The starting design was a 79-residue helical minibinder set against cyclic pyranopterin monophosphate synthase from Alicyclobacillus acidocaldarius. All structures and effects on binding described here were computed, and none was tested experimentally.

Target: MAVAEAHIRMSRATRDAIVHHAVAKGDVMKVAEVAGIMAAKRTSDLIPLCHPVPLHHVSVRIEEHALQAEEAVFRVRAEVRTAHQTGVEMEALTAASVAALTVYDMCKKADRGMTISDVRLVFKDGGASGRYERNEHGGSGSG

Starting binder: SNEEEAKEVKSLAEEVIALEKIYLEKIEDDPEKSSSVRMDRVMLKYFELILEMDESEMDEELLKAAKEMFKSMLKAFKN

Co-folded model of the target and the binder:
Amino acid sequence: MAVAEAHIRMSRATRDAIVHHAVAKGDVMKVAEVAGIMAAKRTSDLIPLCHPVPLHHVSVRIEEHALQAEEAVFRVRAEVRTAHQTGVEMEALTAASVAALTVYDMCKKADRGMTISDVRLVFKDGGASGRYERNEHGGSGSG
Amino acid sequence: SNEEEAKEVKSLAEEVIALEKIYLEKIEDDPEKSSSVRMDRVMLKYFELILEMDESEMDEELLKAAKEMFKSMLKAFKN
Repeated sequence: MAVAEAHIRMSRATRDAIVHHAVAKGDVMKVAEVAGIMAAKRTSDLIPLCHPVPLHHVSVRIEEHALQAEEAVFRVRAEVRTAHQTGVEMEALTAASVAALTVYDMCKKADRGMTISDVRLVFKDGGASGRYERNEHGGSGSG
Repeated sequence: SNEEEAKEVKSLAEEVIALEKIYLEKIEDDPEKSSSVRMDRVMLKYFELILEMDESEMDEELLKAAKEMFKSMLKAFKN
């Protein structure tokens, strides 16, 4: 299993446009979540040393992480599991990254200053490198 | 079954796509809506990708996420 995240910083105006669109048309973040799930399944097409691996579970969630007067931050969380003994951290990172890019692409006409940041592994278990778990101040290496 | 869920999801996709295309035609030339137009164009592309996917590529987690997404879109369009 692996969990990755990404952060998307945008203007308050862009955040409000997303919310207003959600009332009229549905939540655009759900589209980005589906895009991330699809990307996880195609990671081997993009990352040359990743071989195709059957994925047992892929979940992508985008939630508002912070809301300020001038800015908002959304957090993408991607969780990937396989029945195989291989690590799936690249699949989780790819899912989080593509979900964030999908939000960026939908909003880039209105908000050229949008920033994707903190694309990072949060947790993994399995694969050659073993267990990893990030704490609030980065990652902790536990032996 | 996943085959039955995939057919349901694709039926929802066809309905959402039809509504989205009609909406886009109404707004695509409105300069005050240009940012919304881009959101809707990107959304439409993903709806079409899902409709075109082979059912064998659609596992339970993708089907659940897509179904929830399309049902949400239909509810919003019908309000």

The binder's second helix laid Met39, Val42, Met43, Tyr46 and Phe47 across a largely nonpolar target surface that included Val28, Val31 and Met106. Beside them, binder Arg38 and Asp40 formed salt bridges with target Asp105 and Lys25, respectively. The third helix ran along the target from His57 past Val34 to Lys25. Each round altered the best design so far, called the parent.

## Round 1

With Glu20→Pro and Ala76→Phe, the complex was predicted to form far less readily. The new ring met target Val23, whereas alanine had rested on target Lys25. Position 20 made no lasting contact either way, but proline lacks a backbone amide hydrogen and may have disturbed the first helix.

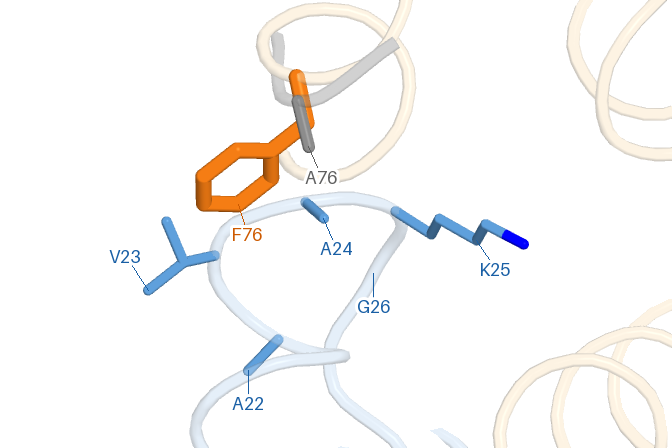
Ala76→Phe near target Val23 and Lys25, with the old side chain gray, the new one orange and target residues blue. These views use one predicted model apiece and draw its polar contacts as dashes; the description keeps to bonds found in a majority of the models.

## Round 2

The Ser34→Ala, Glu68→Asp and Phe77→Arg variant lost predicted affinity. Ala34 still touched target Lys109, and Asp68 gained a salt bridge with target Lys30. Arg77 hydrogen-bonded to the backbone of target Lys25 but brought two positive charges together, a possible cost.

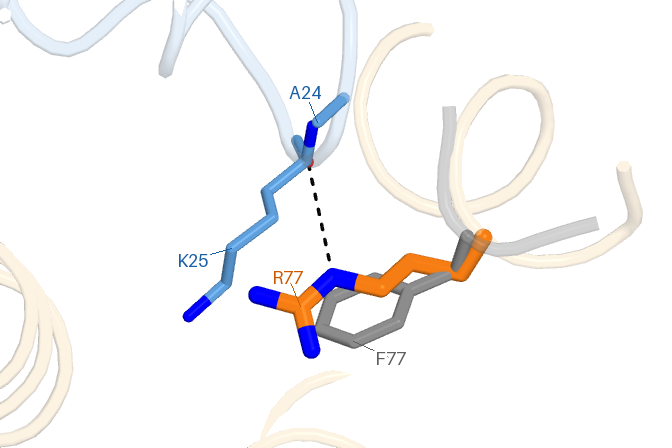
Phe77→Arg beside target Ala24 and Lys25.

## Round 3

Arg38→Gly, Met39→Ile and Phe77→Tyr loosened the modeled grip. Glycine gave up arginine's bonds to target Asp105, and isoleucine kept only His21 from methionine's broad patch of target neighbors. Tyr77 reached target Val23, apparently too little compensation.

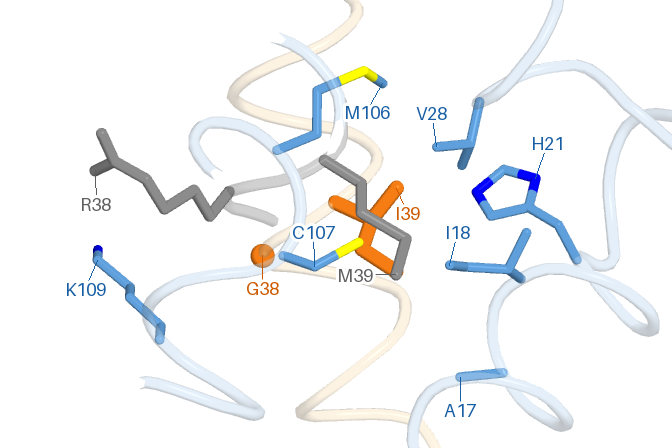
Met39→Ile and Arg38→Gly near target His21, Val28 and Met106.

## Round 4

The Ser36→Arg and Met69→Asn variant was expected to bind much less tightly than the parent. Arg36 settled against target His21, but the short, polar Asn69 only grazed the target where methionine had covered Lys30, Val31 and Val34. Losing that nonpolar cover was a plausible cause.

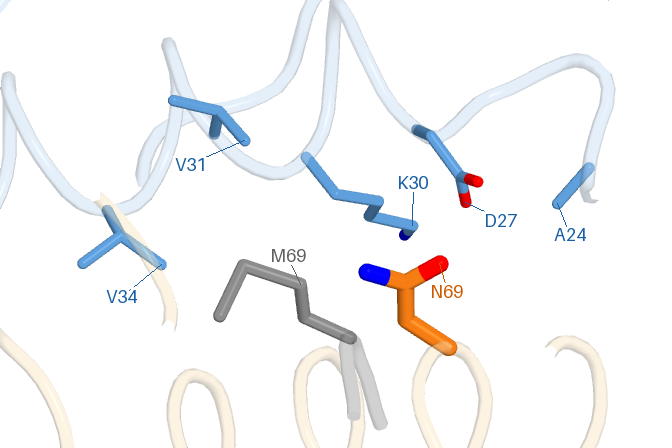
Met69→Asn facing target Lys30, Val31 and Val34.

## Round 5

After Met39→Phe and Asp40→Leu, the modeled complex formed far less readily. Phenylalanine retained most of methionine's neighbors, but leucine could not replace aspartate's hydrogen bond to target His21 or its salt bridge to target Lys25. Binder Arg38 also lost its bonds to target Asp105, so polar anchors had gone on both sides.

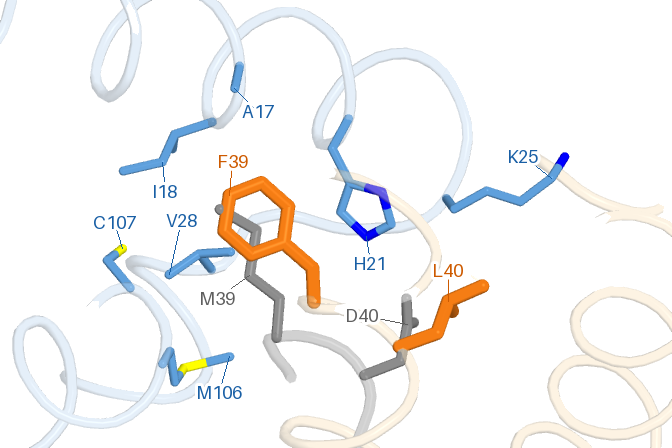
Met39→Phe and Asp40→Leu near target His21, Lys25 and Val28.

## Round 6

Phe47→Trp with Ala76→Val brought a large loss of predicted affinity. The original residues had touched target Val31 and Lys25, respectively. Both replacements were bulkier, but the variant could not be placed reliably, leaving crowding only a conjecture.

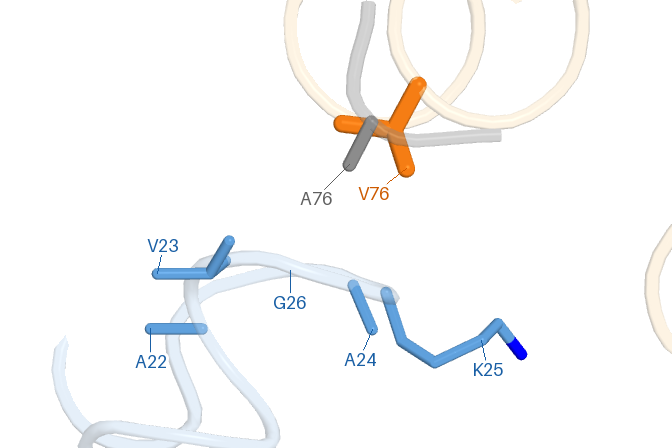
Ala76→Val beside target residues Ala22 to Gly26.

## Round 7

Arg38→Gln and Tyr46→Leu tightened the predicted grip, and this variant became the parent. Glutamine hydrogen-bonded to both the backbone and side chain of target Asp105, giving up the salt bridge but no longer placing a positive charge near target Lys108. Leucine surrendered tyrosine's hydrogen bond to target Thr102 and nestled among target Val31, Val34, Ala35 and Met38. Reduced repulsion, a better nonpolar fit, or both could have accounted for the gain.

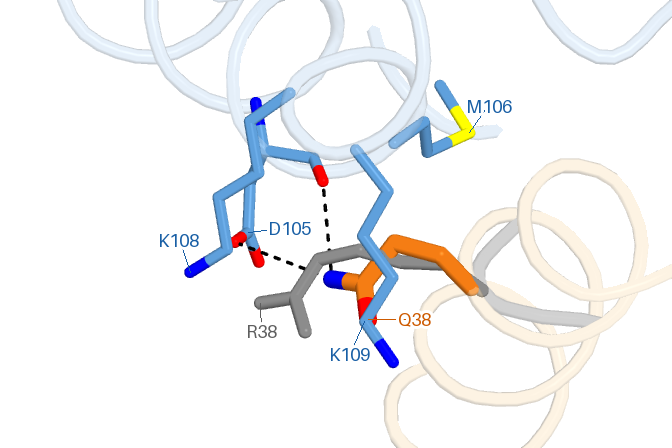
Arg38→Gln near target Asp105, Met106, Lys108 and Lys109.

## Round 8

The Ser36→Glu, Glu61→Asp and Met73→Ser variant was expected to bind more tightly, and all three substitutions were carried forward. Glu36 formed a salt bridge with target Lys25, where serine had only brushed target His21. The shorter Asp61 stayed against target His57 and added a hydrogen bond to the backbone of target Val58. Position 73 was marginal before and after, suggesting that the two acids mattered more.

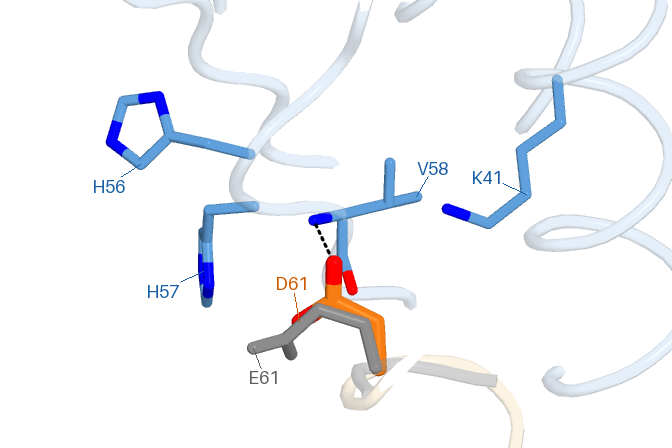
Glu61→Asp beside target His56, His57 and Val58.

## Round 9

With Met39→Tyr, Phe47→Leu and Asp59→Glu, the complex was predicted to form less readily. Tyrosine left target His21 for a patch around Val28, leucine fell out of contact with target Val31, and Glu59 preserved the salt bridge to target Lys41. Binder Tyr23 and Glu36 lost their bonds to target Lys25, which may have outweighed the new packing.

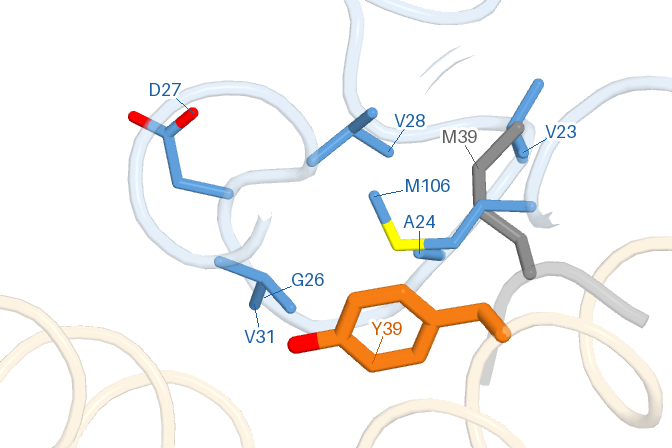
Met39→Tyr among target Ala24, Val28, Val31 and Met106.

## Round 10

The Tyr23→Phe, Met39→His and Met69→Val variant lost much of its predicted affinity. Without a hydroxyl, Phe23 could not hydrogen-bond to target Lys25, and His39 exchanged target His21 for Val28. Valine at 69 no longer reached target Val31 or Val34, echoing round 4 and suggesting that length mattered there.

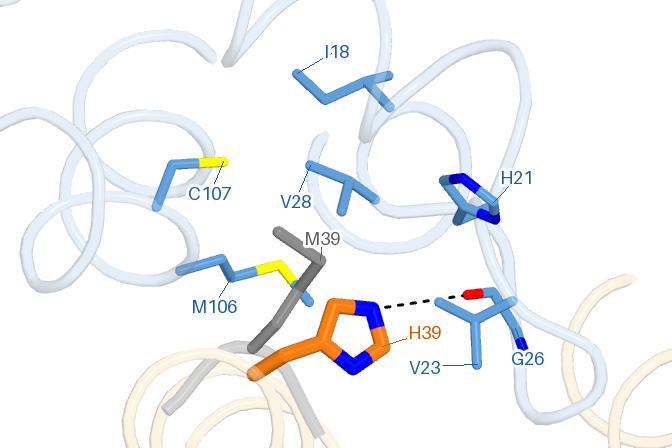
Met39→His near target His21, Val28 and Met106.

## Round 11

Met43→Gln and Ala76→Gln left the modeled grip about as it was, and the parent was kept. Gln43 still touched target Val31 and bonded to the backbone of target Lys25, while Gln76 hydrogen-bonded to target His21. These gains may have been offset as binder Tyr23 and Glu36 lost their bonds to that lysine.

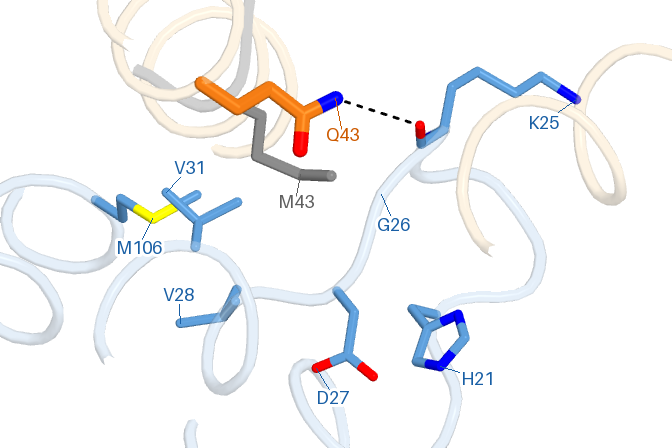
Met43→Gln near target His21, Lys25 and Val31.

## Round 12

The Leu46→Phe, Ile50→Glu and Ser73→Glu variant was expected to bind far less tightly. Phenylalanine kept leucine's neighbors, but Glu50 put a charge at the edge of the nonpolar target residues Val34 and Met38. Glu73 paired with target Lys25 while binder Glu36 let go of it, and binder Gln38 lost a hydrogen bond to target Asp105. The added acids may therefore have displaced useful bonds.

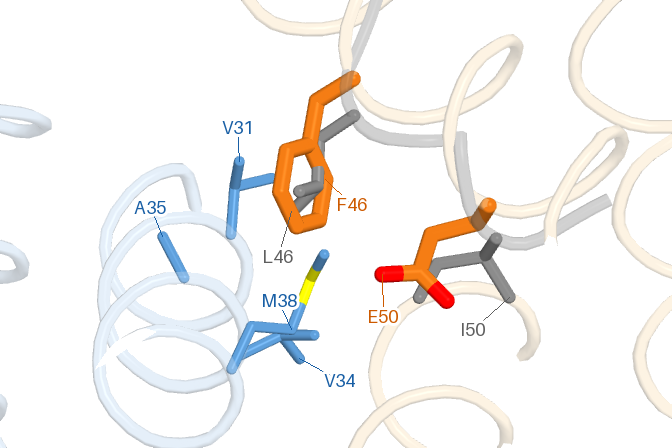
Leu46→Phe and Ile50→Glu facing target Val31, Val34, Ala35 and Met38.

## Round 13

After Tyr23→Phe and Asp61→Leu, the modeled complex formed less readily. The new residues still touched target Lys25 and His57, respectively, but the hydrogen bonds to target Lys25 and the Val58 backbone were gone. Nonpolar contact alone seemed a poor replacement.

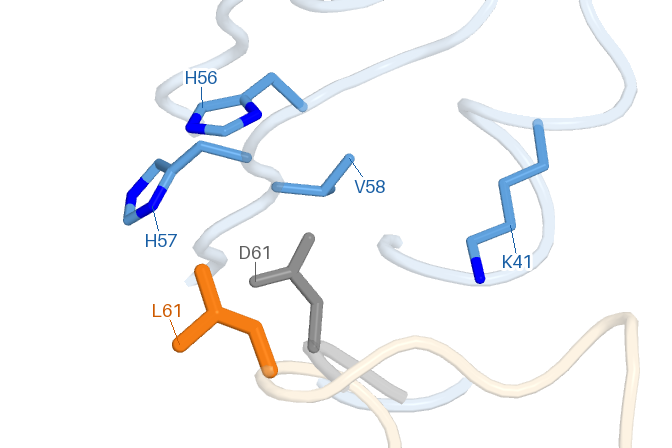
Asp61→Leu beside target His57 and Val58.

## Round 14

Pro31→Asp with Ala76→Gln lowered predicted affinity. Loop position 31 stayed clear of the target, and Gln76 lay on target Lys25 as alanine had, without the His21 bond of round 11. Binder Glu36 lost its salt bridge and Gln38 a hydrogen bond, though the local contacts did not explain why.

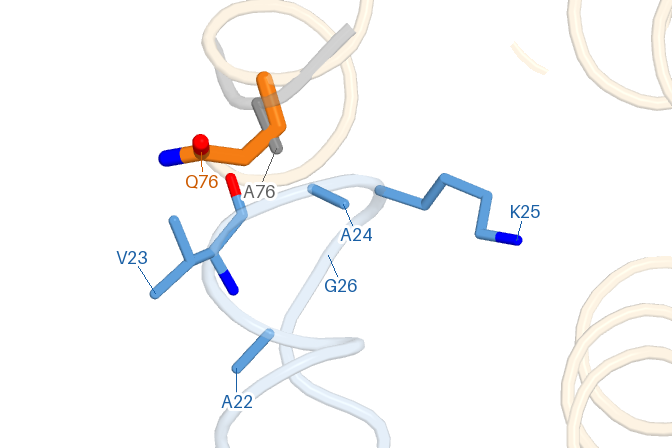
Ala76→Gln beside target residues Ala22 to Gly26.

## Round 15

With Glu68→Ala and Ser72→Glu, the predicted grip neither tightened nor loosened appreciably, and the parent stayed. Ala68 gave up only a glancing contact with target Lys30. Glu72 kept serine's contact with that lysine and bonded to the backbone of target Asp27, but approached its negative charge, so the effects may have canceled.

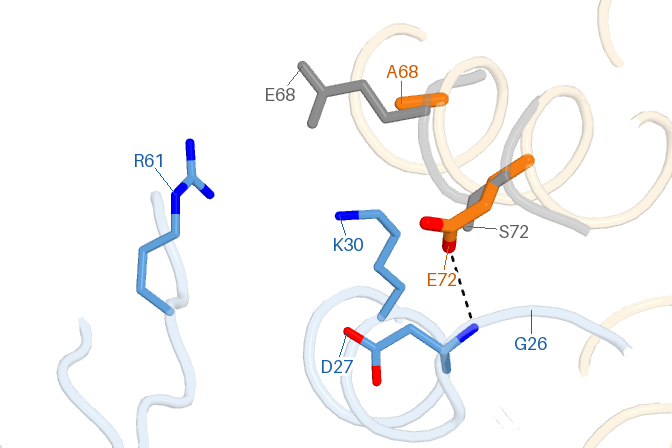
Ser72→Glu and Glu68→Ala near target Asp27 and Lys30.

## Round 16

The Leu62→Gly and Ala76→Arg variant was expected to bind much less tightly. No dependable bound arrangement emerged, so any explanation was tentative. Glycine removed the side chain that had rested on target Ile37 and could have weakened the helix, while arginine introduced a positive charge where alanine had met target Lys25.

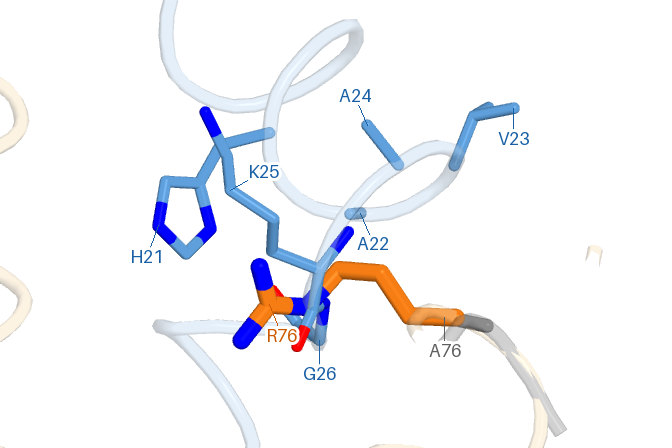
Ala76→Arg, overlaid on the parent's pose, near target His21 and Lys25.

## Round 17

With Met39→Asp and Ala66→Leu, the complex was predicted to form far less readily. Aspartate abandoned target His21 and Met106 for Val23 and a salt bridge with Lys109, while Leu66 pressed on target Val34, which alanine had only skimmed. The binder shifted, and its Tyr23 and Glu36 lost their bonds to target Lys25. Either the charge or the added bulk could have moved it.

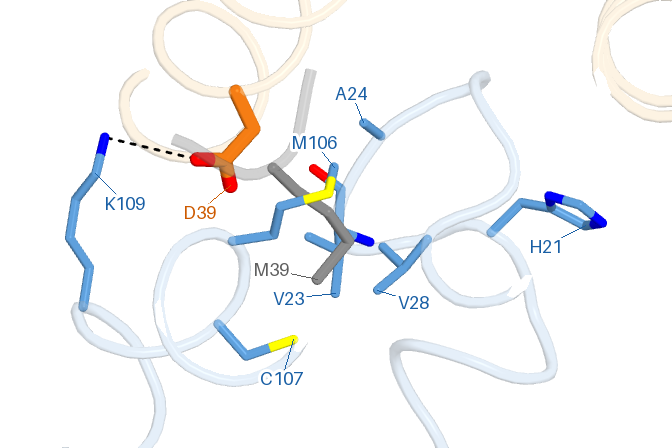
Met39→Asp near target Val23, Met106 and Lys109.

## The resulting interface

The best design came from round 8 and carried Ser36→Glu, Arg38→Gln, Tyr46→Leu, Glu61→Asp and Met73→Ser. Its interface was modeled with confidence, and it was predicted to bind better than the starting design.

Final binder: SNEEEAKEVKSLAEEVIALEKIYLEKIEDDPEKSSEVQMDRVMLKLFELILEMDESEMDEDLLKAAKEMFKSSLKAFKN

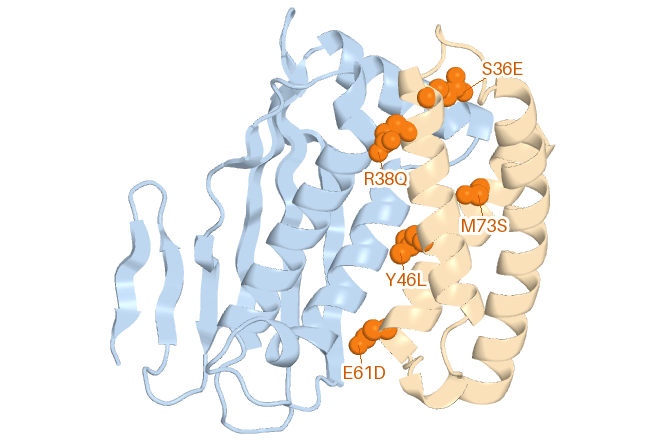
The final complex, with the target pale blue, the binder pale orange and side chains that differ from the start as orange spheres.

Because substitutions always came in groups, each positional preference remained an inference. The predictions favored a nonpolar center, with binder Met39 and Val42 on target Met106, and binder Met43, Leu46, Phe47 and Met69 around target Val31 and Val34, extended by Leu62 on target Ile37. Every variant that replaced Met39 or shortened Met69 fared worse, whereas one with glutamine at 43 held level.

Around that center, they favored well-placed polar groups: binder Tyr23 and Glu36 at target Lys25, Asp40 at target His21, a neutral Gln38 at target Asp105, Asp59 at target Lys41, and Asp61 at the target Val58 backbone. Alanine sufficed at 76, where no larger residue came with a gain. They argued against positive charges near target Lys25 or Lys108, acids beside the nonpolar center, proline or glycine within the helices, and trading hydrogen bonds for nonpolar bulk.